# Editing a nanobody against a Micromonospora KOW domain-containing protein

The target is a KOW domain-containing protein from Micromonospora, possibly one domain of it: MAKVLPSVGDVVAVERHGRPGGGTVTAVDSIDGDTVVEVDVVGGDRYCCGPDEVTVVPAPAAGQRWRCLTDPSLVLVVESADGPLADCLTSAGRPVGSVILPGWYELLGGDL

The starting binder is a nanobody (VHH), numbered sequentially along its chain: EVQLVESGGGLVQAGGSLRLSCVASGITIDDRIMAWYRQPPGNERDWVATIQYVLAAYADSVKGRFTVSRDNAKNTLYLQMNSLEPEDTATYYCWDLFADIWGQGTLVTVSS

All structures and binding outcomes here are computed, not measured.

## Step 1: D31Y

Should the D31Y variant be considered a downgrade from the starting design? Yes, a predicted downgrade.

Asp31, in the binder's CDR1, forms a salt bridge with target Arg19. Tyrosine replaces that negative charge with a bulky ring, and the variant cannot be placed reliably on the target. In this setting, the ring may fail to make up for the lost pairing.

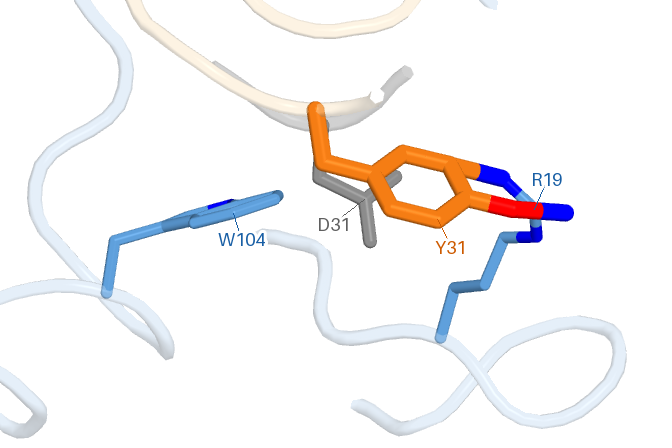
D31Y near target Arg19 and Trp104, with the old side chain in gray, the new one in orange and target residues in blue. These views use one predicted model apiece and draw its polar contacts as dashes; some don't hold up in repeat predictions, and the text doesn't count them.

## Step 2: D30N, D31F and V54I

Does the variant with D30N, D31F and V54I gain or lose affinity? It is predicted to lose affinity.

In the binder's CDR1, Asp30 has no consistent target contact and Asp31 pairs with target Arg19. Its CDR2 residue Val54 rests against target Gly43. The edits remove two negative charges and enlarge position 54. No dependable binding arrangement emerges, and the loss cannot be assigned to any one edit.

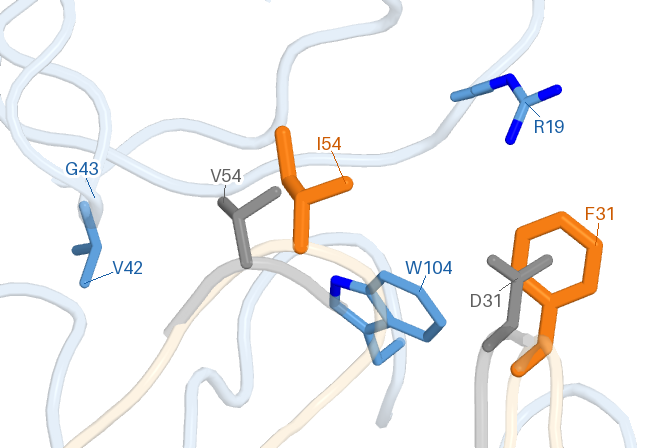
D31F and V54I with target Arg19, Val42, Gly43 and Trp104.

## Step 3: I33V

Does I33V weaken or strengthen the binder's grip? Neither; the predicted grip is essentially unchanged.

The binder's CDR1 residue Ile33 lies against target Val99 and Tyr105. Valine, one carbon smaller, only grazes Tyr105, which suggests that a close fit here contributes little. The starting design remains the running best.

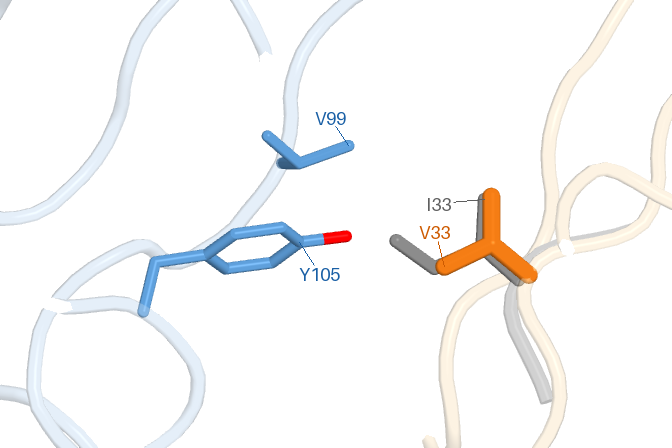
I33V beside target Val99 and Tyr105.

## Step 4: Q52V

Does Q52V strengthen binding? No, predicted binding gets weaker.

Gln52, in the binder's CDR2, lies along target Val99 and Ile100 and hydrogen-bonds to the Ile100 backbone. Valine is shorter and has no polar group, and the modelled complex becomes uncertain. A nonpolar side chain apparently does not suffice, even beside these hydrophobic neighbours.

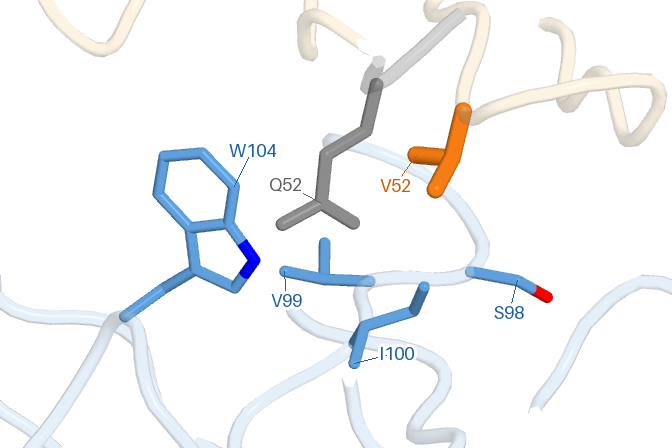
Q52V with target Ser98, Val99, Ile100 and Trp104.

## Step 5: Q52S

Is binding impaired by Q52S? Yes, it is predicted to be impaired.

Serine keeps binder position 52 polar, but gives no trustworthy placement either. It is probably too short to reproduce glutamine's bond to the backbone of target Ile100, and it offers less surface to Val99.

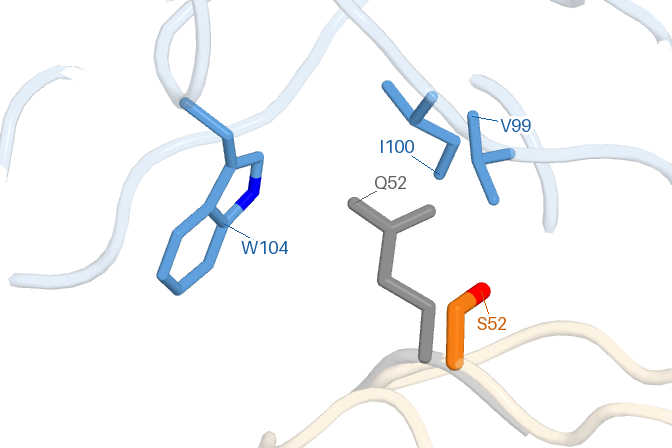
Q52S with target Val99, Ile100 and Trp104.

## Step 6: A57T

Compared with the running best, does the A57T version have improved binding? Yes, predicted binding has improved.

Ala57, in the binder's CDR2, touches target Ser98. Threonine keeps that contact and adds a hydrogen bond to the Ser98 backbone. A short hydroxyl-bearing side chain suits the exposed backbone of a strand, which plausibly explains the gain. A57T is carried forward.

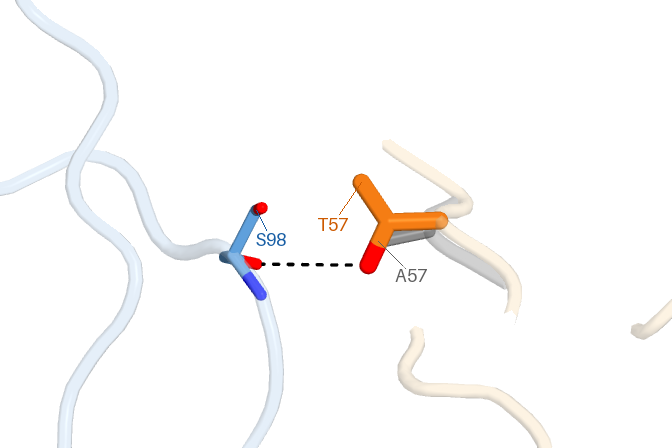
A57T beside target Ser98.

## Step 7: Q52L

Is the Q52L variant a downgrade from the running best? Yes, and the predicted drop is large.

Leucine is close to the binder's Gln52 in size, but its side chain cannot hydrogen-bond to target Ile100. The variant finds no convincing position on the target. Taken with valine and serine, this suggests that the site needs reach and a polar tip together.

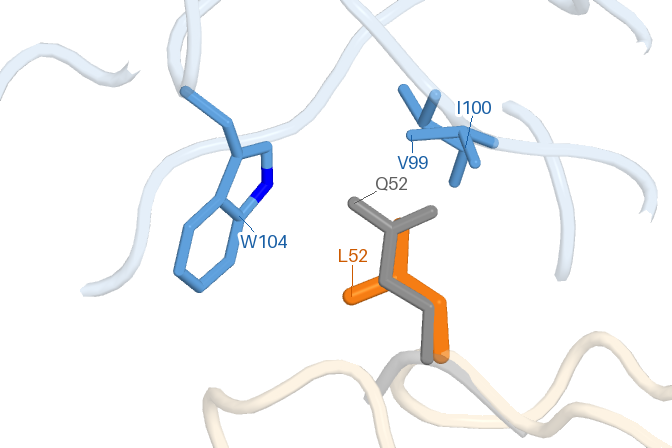
Q52L with target Val99, Ile100 and Trp104.

## Step 8: T57I

Does the T57I variant gain or lose affinity? It loses a great deal of predicted affinity.

Isoleucine branches like the binder's Thr57, but has an ethyl group in place of the hydroxyl. How the variant sits on the target is unresolved. Extra nonpolar bulk probably fits poorly where threonine bonds to the backbone of target Ser98.

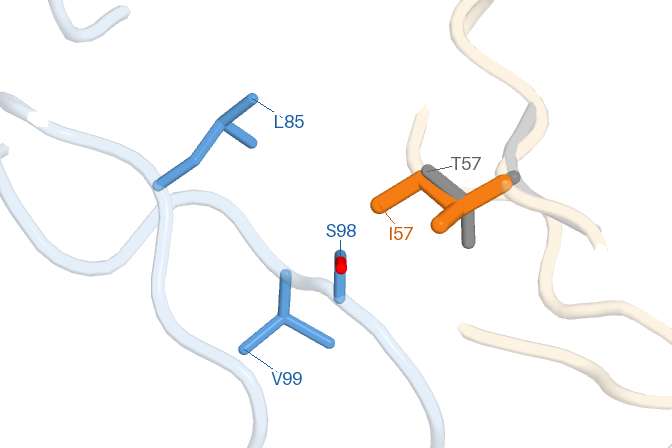
T57I, laid onto the earlier design's pose, with target Leu85, Ser98 and Val99.

## Step 9: D30G, L55S and D100F

Do D30G, L55S and D100F together weaken or strengthen the grip? They are predicted to weaken it sharply.

In the running best, the binder's Asp30 brushes target Arg19, and its CDR3 residue Asp100 forms a salt bridge with target Arg94. Its CDR2 residue Leu55 nestles among target Val42, Leu85, Val99 and Ile100. The edits remove both charges and put a small polar group at that hydrophobic patch. No reliable complex results, and any of these changes could contribute.

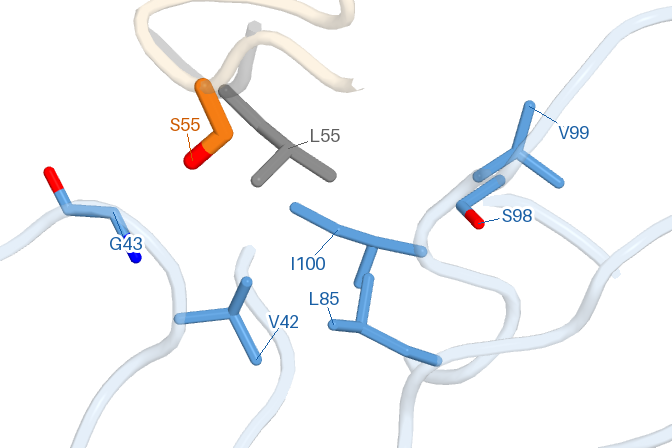
L55S, laid onto the earlier design's pose, with target Val42, Leu85, Val99 and Ile100.

## Step 10: Q52F, Y53E and F98K

Do Q52F, Y53E and F98K strengthen binding? No, binding is expected to get weaker.

In the binder's CDR2, Phe52 touches target Ile100 and Trp104 but lacks glutamine's backbone bond and Val99 contact. Tyr53 lies against target Arg19 and Trp104; glutamate keeps the Trp104 contact and forms a salt bridge with Arg19. In CDR3, Lys98 turns phenylalanine's contact with target Asp71 into a salt bridge. Elsewhere, binder Asp31 loses touch with target Trp104, and binder Ile33 with target Tyr105.

Exposed charge pairs compete with water and often add little. Losing Gln52 is a plausible cause of the decline, although this step does not isolate it.

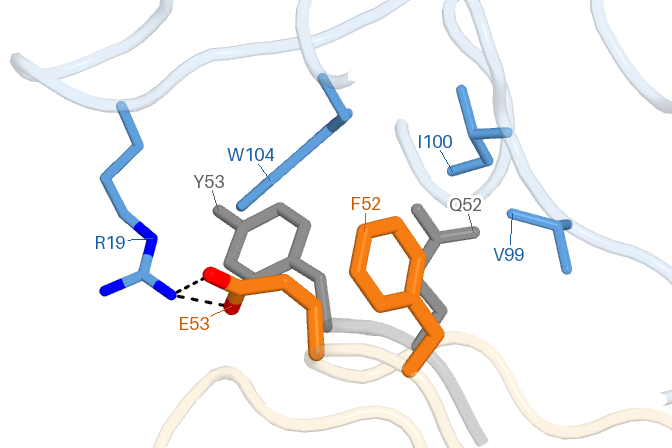
Q52F and Y53E with target Arg19, Val99, Ile100 and Trp104.

## Step 11: L97W

Is binding impaired by L97W? Yes, severely, according to the prediction.

Leu97, in the binder's CDR3, sits against target Leu74 and Leu76. Tryptophan is also hydrophobic, but its rigid double ring needs much more room. The variant has no well-defined placement, so crowding is a reasonable but unconfirmed explanation.

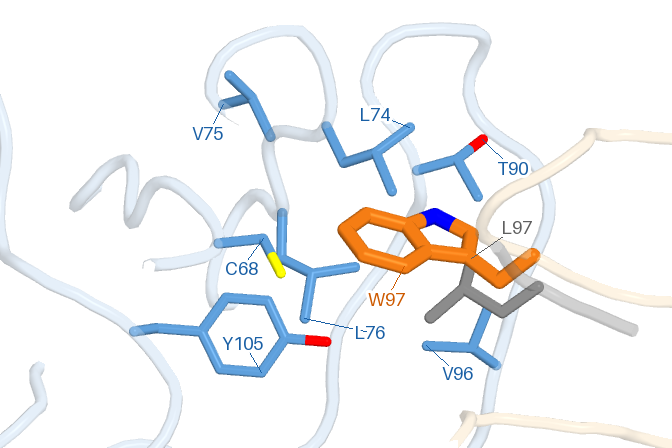
L97W with target residues including Leu74, Leu76, Val96 and Tyr105.

## Step 12: D31N, L55A and T57Y

Does the version with D31N, L55A and T57Y bind better than the running best? No, predicted binding has declined.

The binder's Asp31 pairs with target Arg19 and touches Trp104; asparagine keeps its shape without the charge. Alanine shortens binder Leu55 at the hydrophobic patch, and tyrosine moves the hydroxyl of binder Thr57, near target Ser98, to the end of a large ring. The complex is uncertain, and the three effects cannot be separated.

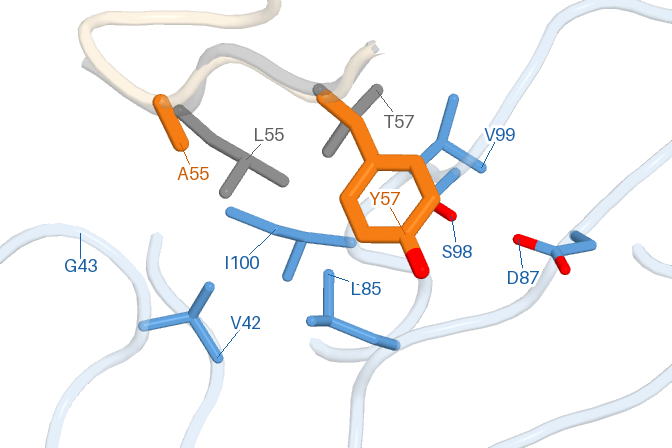
L55A and T57Y, laid onto the earlier design's pose, with target Leu85, Ser98, Val99 and Ile100.

## Step 13: T50S

Should the T50S variant count as a downgrade from the running best? No, it is a predicted upgrade.

Thr50, in the binder's CDR2, hydrogen-bonds to the backbone of target Val96, and serine does the same. The contacts therefore do not explain the gain, though dropping a methyl group might ease the fit. T50S joins A57T in the running best.

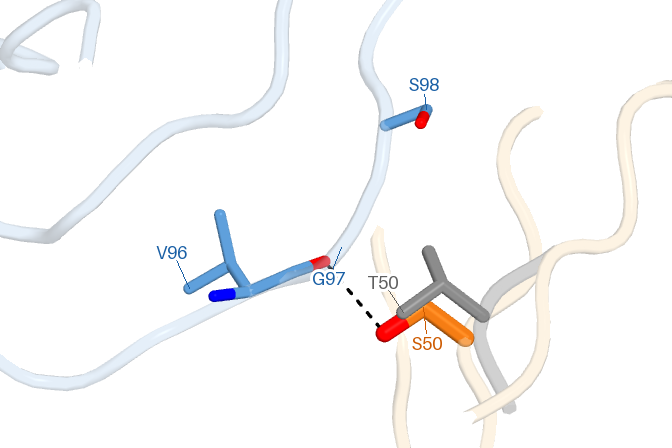
T50S with target Val96, Gly97 and Ser98.

## Step 14: T57V

Does the T57V variant gain or lose affinity? Its predicted affinity falls steeply.

Valine has nearly the shape of the binder's Thr57, with a methyl replacing the hydroxyl. It touches target Gly97 and Ser98, but the backbone hydrogen bond is gone, and binder Val54 loses contact with target Gly43. Such a close comparison points to the hydroxyl as the source of threonine's advantage.

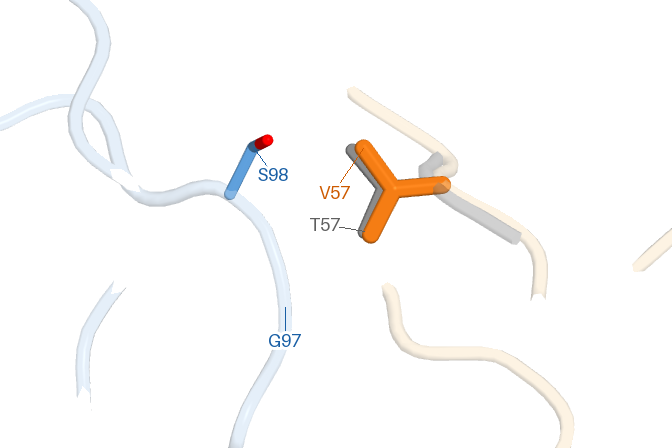
T57V beside target Gly97 and Ser98.

## Step 15: D31F, L97V and F98N

Do D31F, L97V and F98N weaken or strengthen the grip? They are predicted to strengthen it.

Binder Phe31 gives up aspartate's salt bridge but lies against target Arg19 and Trp104, whose flat groups can suit an aromatic ring. In the binder's CDR3, Val97 touches target Val96 instead of leucine's partners, Leu74 and Leu76. Asn98 keeps phenylalanine's contact with target Leu74 but not Asp71. Binder Ile33 also parts from target Tyr105, and binder Trp47 from target Val96.

The contacts offer no clear reason for the gain, and no edit can take sole credit: D31F also appears in the weaker variant of step 2. The Arg19 salt bridge is evidently dispensable in this combination. All three edits are carried forward.

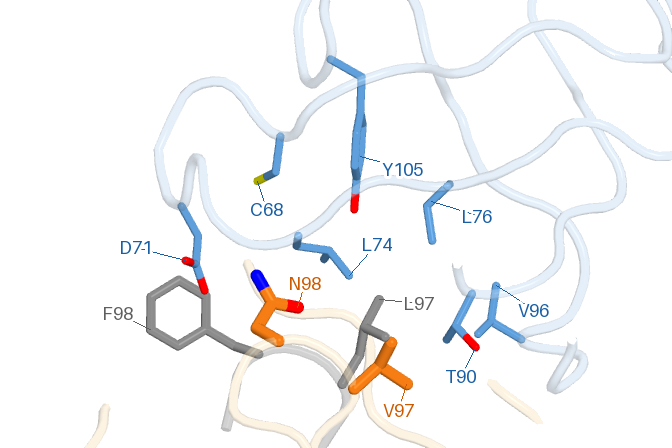
L97V and F98N with target Asp71, Leu74, Leu76 and Val96.

## Step 16: L55G

Does L55G strengthen binding? No, predicted binding gets much weaker.

The binder's Leu55 now lies against target Ser98, Val99 and Ile100. Glycine has no side chain and keeps no lasting contact. Lost hydrophobic burial is the likely cost, perhaps with added loop flexibility, and the serine and alanine variants are consistent with that reading.

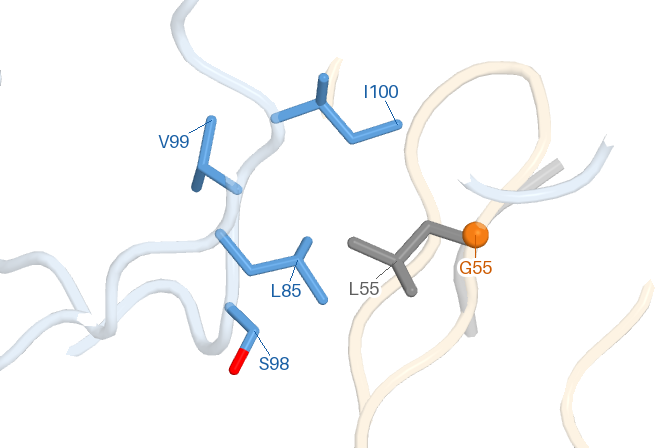
L55G with target Leu85, Ser98, Val99 and Ile100.

## What does this target want from a binder?

The best design overall comes from step 15 and carries D31F, T50S, A57T, L97V and F98N: EVQLVESGGGLVQAGGSLRLSCVASGITIDFRIMAWYRQPPGNERDWVASIQYVLATYADSVKGRFTVSRDNAKNTLYLQMNSLEPEDTATYYCWDVNADIWGQGTLVTVSS

It is predicted to bind far better than the starting design, with moderate confidence in its modelled interface.

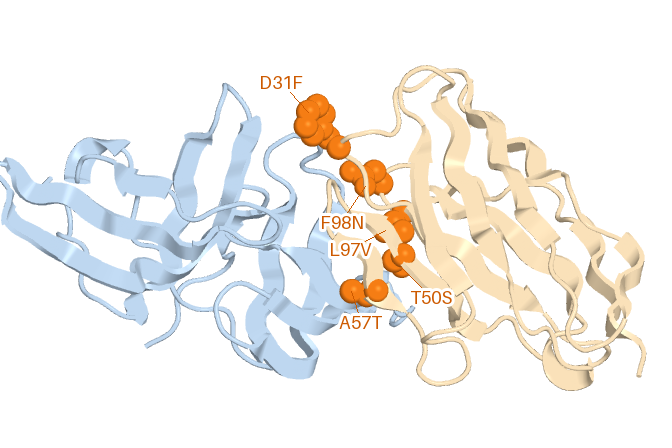
The whole final complex, with the target in pale blue, the binder in pale orange and side chains that differ from the start as orange spheres.

The predictions favor a CDR2 that hydrogen-bonds along the target strand from Val96 to Ile100. That means a small serine at binder position 50 for the Val96 backbone, threonine's hydroxyl at 57 for Ser98, and glutamine's long polar side chain at 52 for Ile100. Binder position 55 appears to need a sizeable hydrophobic side chain, such as leucine, against target Val99 and Ile100.

Around this core, binder Phe31 and Tyr53 meet target Arg19 and Trp104. Phe31 is favored only as part of a set with Val97 and Asn98, while binder position 33 accepts isoleucine or valine. The binder's Tyr37, Trp95 and Trp102 gather around target Arg94, and its Trp47 meets target Gly97, but these positions are untested.

The predictions argue against replacing the binder's Gln52, putting a branched nonpolar residue at 57, shrinking Leu55 or placing tryptophan at 97. They also give no reason to trade backbone hydrogen bonds for new salt bridges.